The target was a bacterial DUF86 domain-containing protein.

Target sequence: MSISERYRQILERIDQESDHLYEILPESTNKALRLVDIATEELQDLVDSVGEIPQFQLEAKLSPVLLDAHGYLDRARVMLEKDGHQRAVDIIWELEQGIYRLLNDL

Starting minibinder sequence: DEDEDEEDEEEEELEEAAERIGEEGGSEVGHYIMRLIREAFRAFKEGDPPPSEEFFEALREIQKVKANSSDKEQKKILRQLKSELRRLYRRKVN

Predicted complex (target, then binder):
Amino acid sequence: MSISERYRQILERIDQESDHLYEILPESTNKALRLVDIATEELQDLVDSVGEIPQFQLEAKLSPVLLDAHGYLDRARVMLEKDGHQRAVDIIWELEQGIYRLLNDL
Amino acid sequence: DEDEDEEDEEEEELEEAAERIGEEGGSEVGHYIMRLIREAFRAFKEGDPPPSEEFFEALREIQKVKANSSDKEQKKILRQLKSELRRLYRRKVN
Repeated sequence: MSISERYRQILERIDQESDHLYEILPESTNKALRLVDIATEELQDLVDSVGEIPQFQLEAKLSPVLLDAHGYLDRARVMLEKDGHQRAVDIIWELEQGIYRLLNDL
Repeated sequence: DEDEDEEDEEEEELEEAAERIGEEGGSEVGHYIMRLIREAFRAFKEGDPPPSEEFFEALREIQKVKANSSDKEQKKILRQLKSELRRLYRRKVN
């Protein structure tokens, strides 16, 4: 699977799990949900062009975006963990690991 | 500012996106997405707490359409529609 296809797969997974997070989390967690949405939006901004990035530029172009999205997800996870939302914490952790694995393969 | 007018414009934009989806992937799919959008906006406009079931049903059904699509542009539009619906939900719950 190409790097660009893996990037799109990560975005698809986060978008899908965001719907699930909204379903299982109460309104009191909207600040954390906003952080997850920001991570999604950051990844979406690049998705149109990711397939046209030359191989030798992939790390330079993708790493900042993936690191930013990872950071937003991690902040949301920490907030949700403090409030005891362990199911959501586990979901976000898996999303972070997916980003981390792509970052390691750049 | 006129919150009702802004929501009407947002609804029209999402409905136009649903029409493009129907032209690309079949009129039944676009019609279905348009109905989901209208039901979500109706719930928001009626002034009651937005019924969360209609919102979550819309997200689930849009996700089903996106998962079955092989068209990257259609998938992008559907992802944007879900993002806008989530944004509207957050606005209504403050």

All structures and binding effects described here were computed, not measured.

## Round 1: position 79

Changing the binder's R to A at position 79 was predicted to weaken binding. R79 had formed a salt bridge with target E12 and rested against L11 and D15. Alanine offers neither the charge nor the reach, which may explain why no reliable binding pose emerged. The parent sequence was kept.

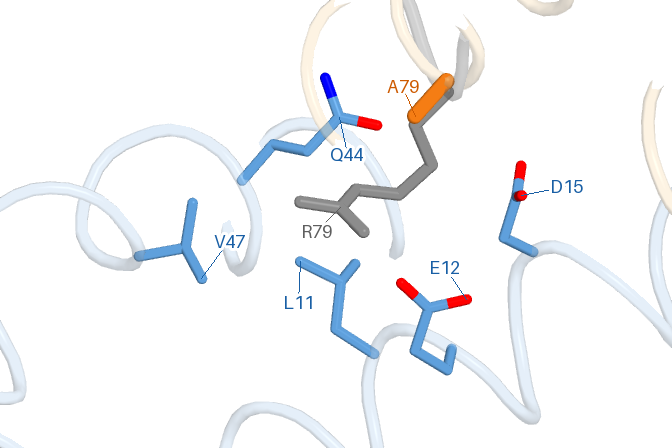
R to A at position 79, overlaid on the parent pose near L11, E12 and D15, with the old side chain gray, the new one orange and target residues blue. In every panel, a dashed line is a polar contact in that particular model; the text counts only contacts that most of the models share.

## Round 2: position 89

The predicted effect of Y to F at position 89 was negative. Y89 had leaned on target Y22, and the variant could not be placed confidently. Only a hydroxyl was removed, and that packing contact does not explain why it mattered.

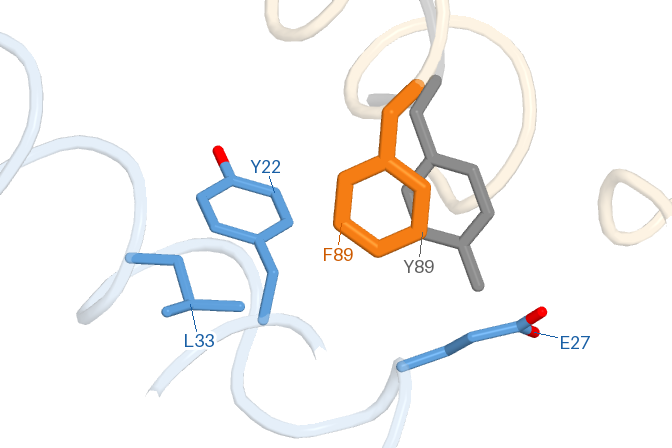
Y to F at position 89, overlaid on the parent pose near target Y22, E27 and L33.

## Round 3: position 55

With F to Y at position 55, the modelled interface deteriorated. F55 also lay against target Y22, and the variant's pose was uncertain. Burying a hydroxyl without a partner is costly, which is one possible reason. F55 stayed.

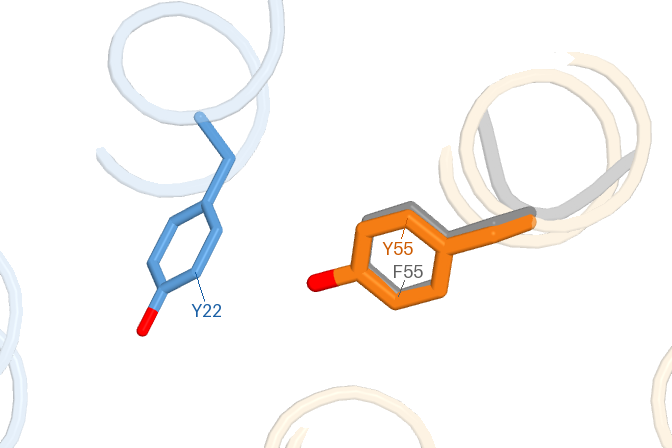
F to Y at position 55, overlaid on the parent pose beside target Y22.

## Round 4: positions 66 and 86

K to W at position 66 and R to Y at position 86 were together predicted to be very harmful. K66 had paired with target E12 and D15, while R86 paired with D15, D19 and D37 and touched S18 and Y22. No dependable pose remained. Neutral rings probably suited this acidic surface poorly, though neither change was tested alone.

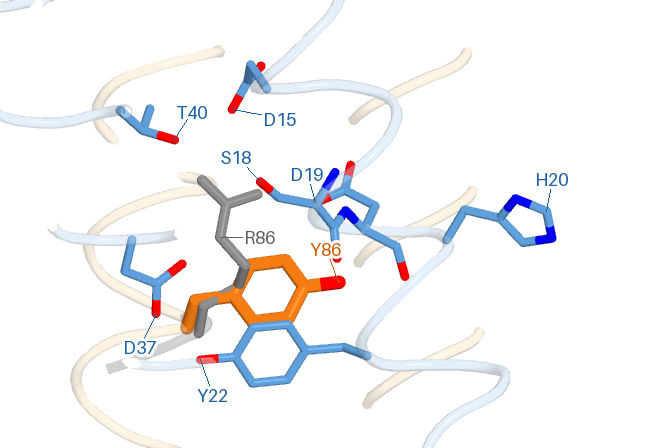
R to Y at position 86, overlaid on the parent pose near target D15, D19, Y22 and D37.

## Round 5: position 86

R to K at position 86 was predicted to strengthen binding. Lysine kept the salt bridge to target D19 and the contact with Y22, and hydrogen-bonded to S18, although the bridges to D15 and D37 went. Elsewhere, binder Q63 gained a hydrogen bond to target E12, and binder L59 left D19. A slimmer positive side chain may simply have fitted better. K86 entered the parent sequence.

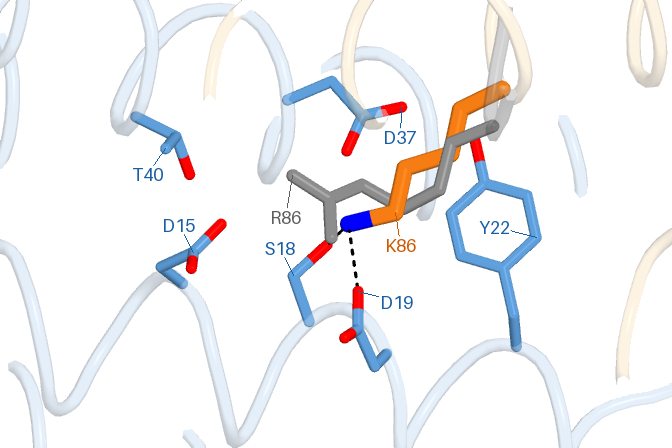
R to K at position 86, with target S18, D19, Y22 and D37.

## Round 6: positions 79 and 83

The modelled interface improved with R to F at position 79 and S to Q at position 83. In the parent, R79 had reached target L11, E12, D15 and Q44. F79 gave up the E12 salt bridge and a hydrogen bond to Q44, lying instead across D15, T40, E41 and Q44. Q83 kept serine's hydrogen bond to target E41 and also pressed against it.

Polar side chains have carbon-rich stems that a ring can cover, so better packing plausibly contributed. The credit could not be divided, and both changes were carried forward.

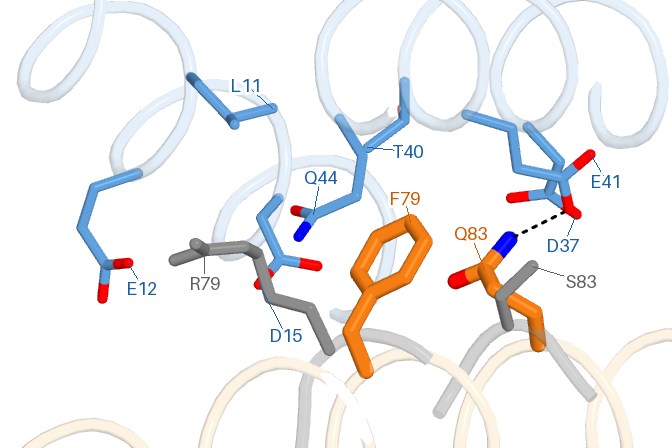
R to F at position 79 and S to Q at position 83, with target D15, T40, E41 and Q44.

## Round 7: positions 76, 89 and 90

K to S at position 76, Y to I at position 89 and R to L at position 90 had a negative predicted effect. Binder K76 had only grazed the target, and I89 still met target Y22. L90 lay against target Y22, N30 and R34, but lost arginine's hydrogen bond to Y22 and salt bridge to D37. Those losses may have outweighed relief from the like charge of R34, although position 89 had already proved sensitive. The parent sequence stood.

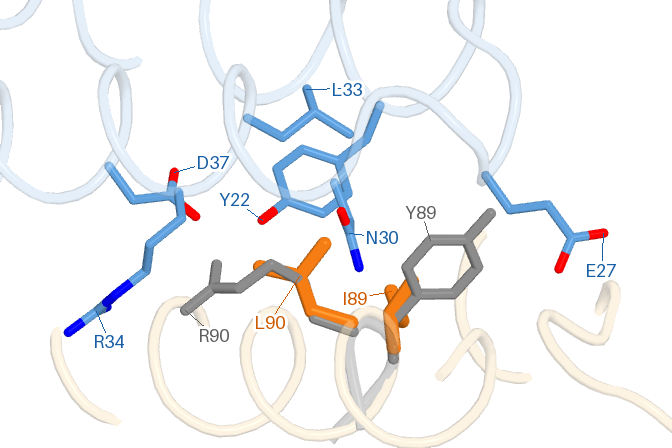
R to L at position 90 and Y to I at position 89, with target Y22, N30, R34 and D37.

## Round 8: positions 72, 79 and 93

K to N at position 72, F to T at position 79 and V to K at position 93 were predicted to be harmless overall. Position 72 remained marginal, T79 touched only target Q44, and K93 lost valine's contact with target E27. New contacts from binder K76 to target Q44 and D48, and from binder Q83 to target D37, may have compensated. The ring at 79 thus seemed dispensable in this setting, but nothing was adopted.

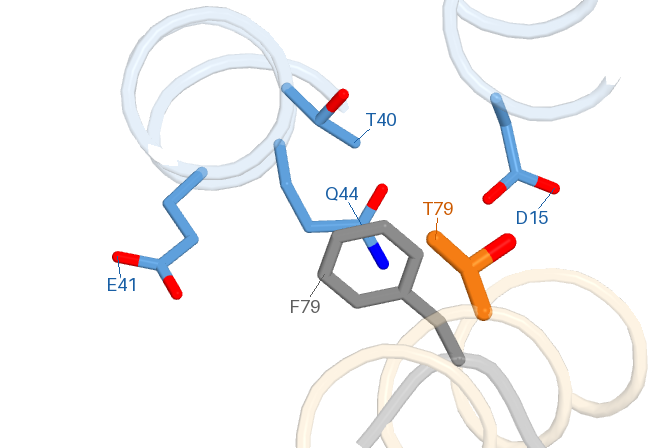
F to T at position 79, with target D15, T40, E41 and Q44.

## Round 9: position 93

V to R at position 93 left predicted binding about the same. Arginine rested on target E27 as valine had, without forming a salt bridge. A nearby opposite charge apparently offered little at this edge, and V93 stayed.

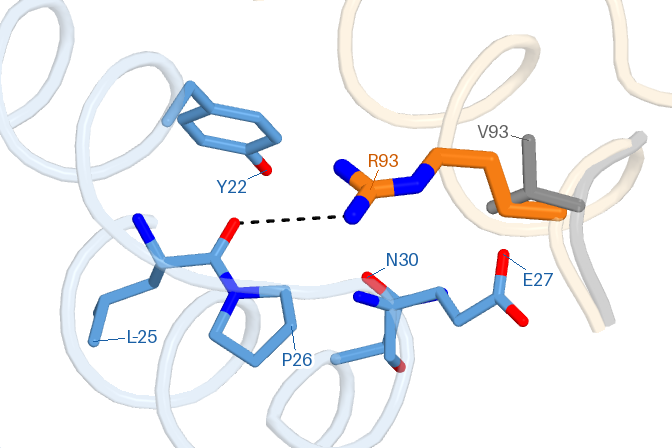
V to R at position 93, with target Y22, P26, E27 and N30.

## Round 10: positions 56, 79 and 90

The modelled interface deteriorated sharply with F to Y at position 56, F to Y at position 79 and R to Y at position 90. The variant had no trustworthy pose. Hydroxyls had been added to rings that covered target Y22 and E23 (from 56) and D15, T40, E41 and Q44 (from 79), and R90's bridge to target D37 was no longer possible. Any of these could have been responsible.

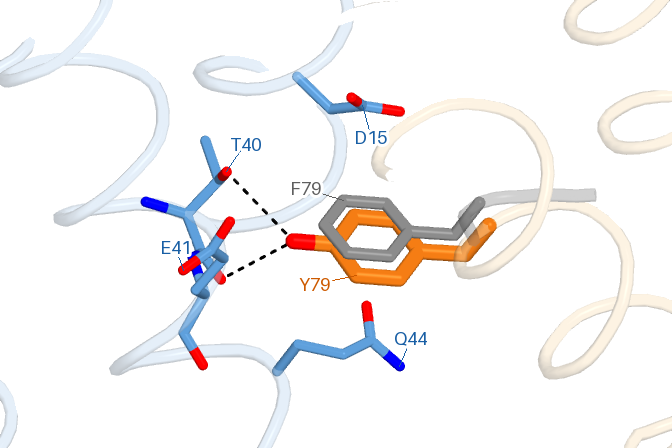
F to Y at position 79, with target D15, T40, E41 and Q44.

## Round 11: position 82

The predicted effect of G replacing K, that is, K to G at position 82, was neutral, even though it removed salt bridges to target D15 and D19. Binder Q63 switched its hydrogen bonding from E12 to those aspartates, and binder L59 settled against D19. Neighbours seemed able to cover for the lysine, but with no gain, the parent kept K82.

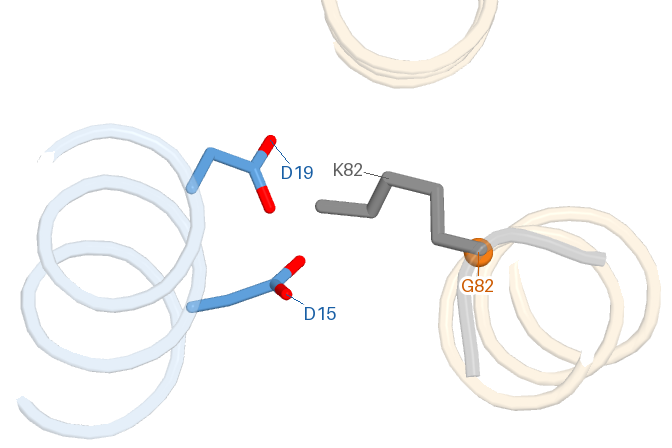
K to G at position 82, with target D15 and D19.

## Round 12: positions 56, 63 and 87

F to M at position 56, Q to L at position 63 and R to F at position 87 were predicted to weaken binding greatly. Binder Q63 had hydrogen-bonded to target E12, and binder R87 had paired with target E41. Hydrophobic replacements can do neither, a possible reason why no convincing pose was found. The role of M56, replacing the ring against target Y22 and E23, was unresolved.

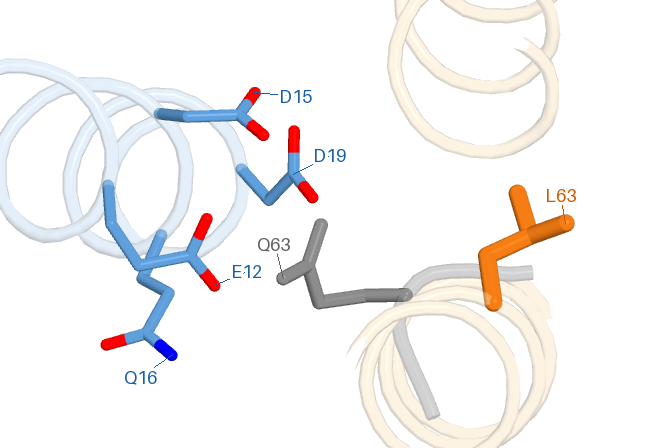
Q to L at position 63, overlaid on the parent pose near target E12, D15, Q16 and D19.

## Round 13: positions 56, 88 and 94

F to L at position 56, L to M at position 88 and N to Q at position 94 were predicted to be helpful. L56 preserved the packing against target Y22 and E23. Position 88 had no lasting target contact before or after, and position 94 still only brushed target N30. Binder L59 now reached Y22, and binder Q63 moved its hydrogen bond from target E12 to D15. The smaller leucine may have let its helix settle closer, though no change was isolated. All three joined the parent sequence.

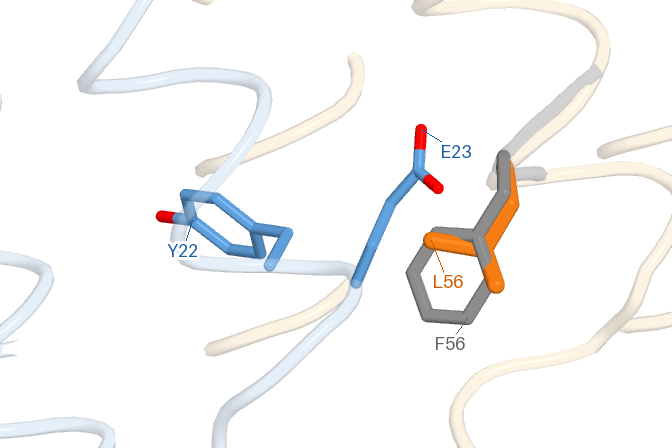
F to L at position 56, with target Y22 and E23.

## Round 14: positions 60, 87 and 89

Binding was predicted to weaken with R to Y at position 60, R to Y at position 87 and Y to F at position 89. The arginines had formed salt bridges with target E23 and E41, respectively, and neither tyrosine held a contact. F89 still touched target Y22, but that change had been unfavorable alone, so the lost bridges may not have been the whole cause.

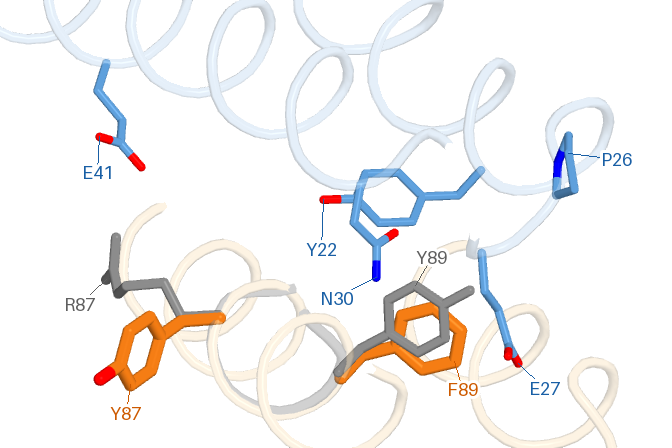
Y to F at position 89 and R to Y at position 87, with target Y22, E27 and E41.

## Round 15: positions 59, 79 and 86

L to M at position 59, F to E at position 79 and K to Q at position 86 had a strongly negative predicted effect, leaving the pose unresolved. E79 put an acid where the ring had covered target D15 and E41, while Q86 removed the charge that by now paired with target D19 and D37. Poor electrostatics was a likely cause, though M59 also altered a residue touching target Y22.

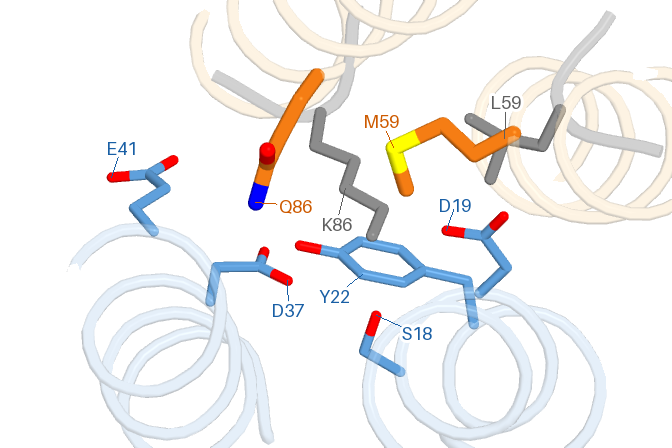
K to Q at position 86 and L to M at position 59, overlaid on the parent pose near target D19, Y22 and D37.

## Round 16: positions 79, 82 and 83

F to I at position 79, K to E at position 82 and Q to L at position 83 were predicted to be very harmful. No reliable pose emerged. Unlike the tolerated glycine, E82 could have repelled target D15 and D19. L83 also could not hydrogen-bond to target E41, and I79 lacked the ring's flat face, so the blame could not be assigned.

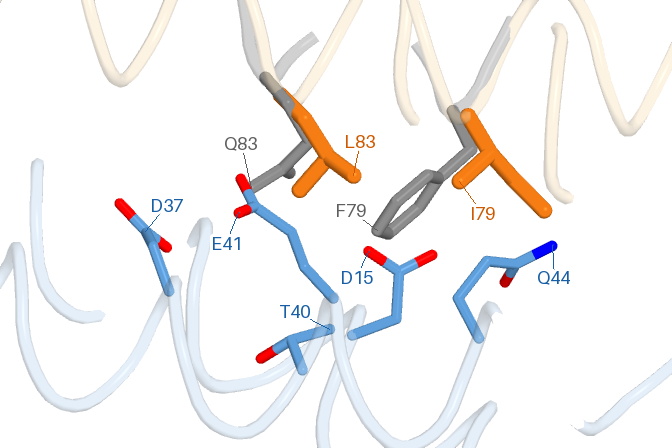
F to I at position 79 and Q to L at position 83, overlaid on the parent pose near target D15, T40, E41 and Q44.

## Round 17: positions 56 and 83

After L to N at position 56 and Q to R at position 83, the modelled interface deteriorated. N56 kept target E23 but lost Y22, probably being too polar to cover the ring. R83 touched target E41 without a hydrogen bond or salt bridge, and binder R87 lost its own bridge to E41. The parent sequence was retained.

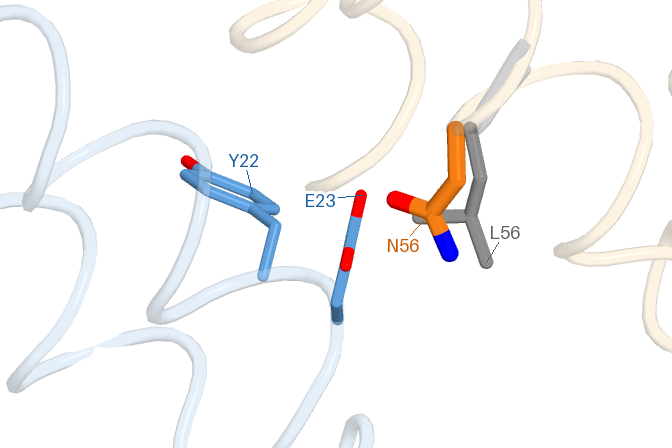
L to N at position 56, with target Y22 and E23.

## What the predictions favor

The best design came from round 13 and carried L56, F79, Q83, K86, M88 and Q94. Its predicted binding was far better than the starting design's, with a confidently modelled interface.

Final sequence: DEDEDEEDEEEEELEEAAERIGEEGGSEVGHYIMRLIREAFRAFKEGDPPPSEEFLEALREIQKVKANSSDKEQKKILFQLKQELKRMYRRKVQ

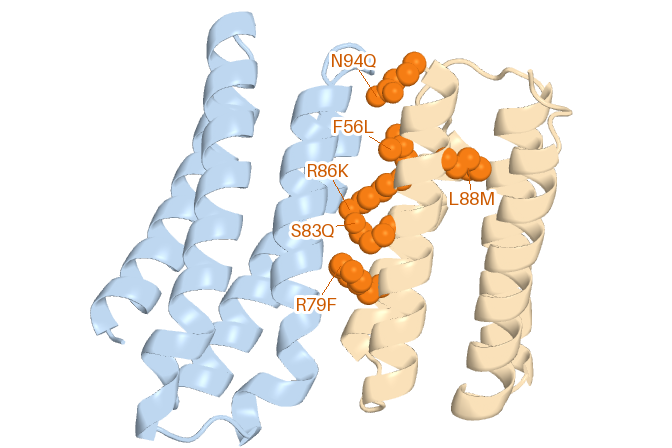
The final complex, with the target pale blue, the binder pale orange and side chains that differ from the start as orange spheres.

The predictions favor surrounding target Y22 with hydrophobic or aromatic side chains: F55, L56, L59 and Y89 on the binder. Even adding a hydroxyl at 55 or removing one at 89 was unfavorable.

The target's acids call for positive or hydrogen-bonding partners. The clearest single preference was lysine at binder position 86, facing target S18, D19 and D37. The best design also paired binder R60 with E23, Q63 and K66 with D15, Q83 and R87 with E41, and R90 with D37, although these were tested only in combinations. At binder position 79, phenylalanine covering target D15, T40, E41 and Q44 was favored alongside Q83, while threonine was tolerated in one combination and alanine did worse than arginine.

Binder positions 82 and 93 allowed some freedom. The changes to avoid, according to the predictions, are acids facing target D15, D19 or E41, and sets of changes that replace the partners of the target's acids with aromatic or hydrophobic residues.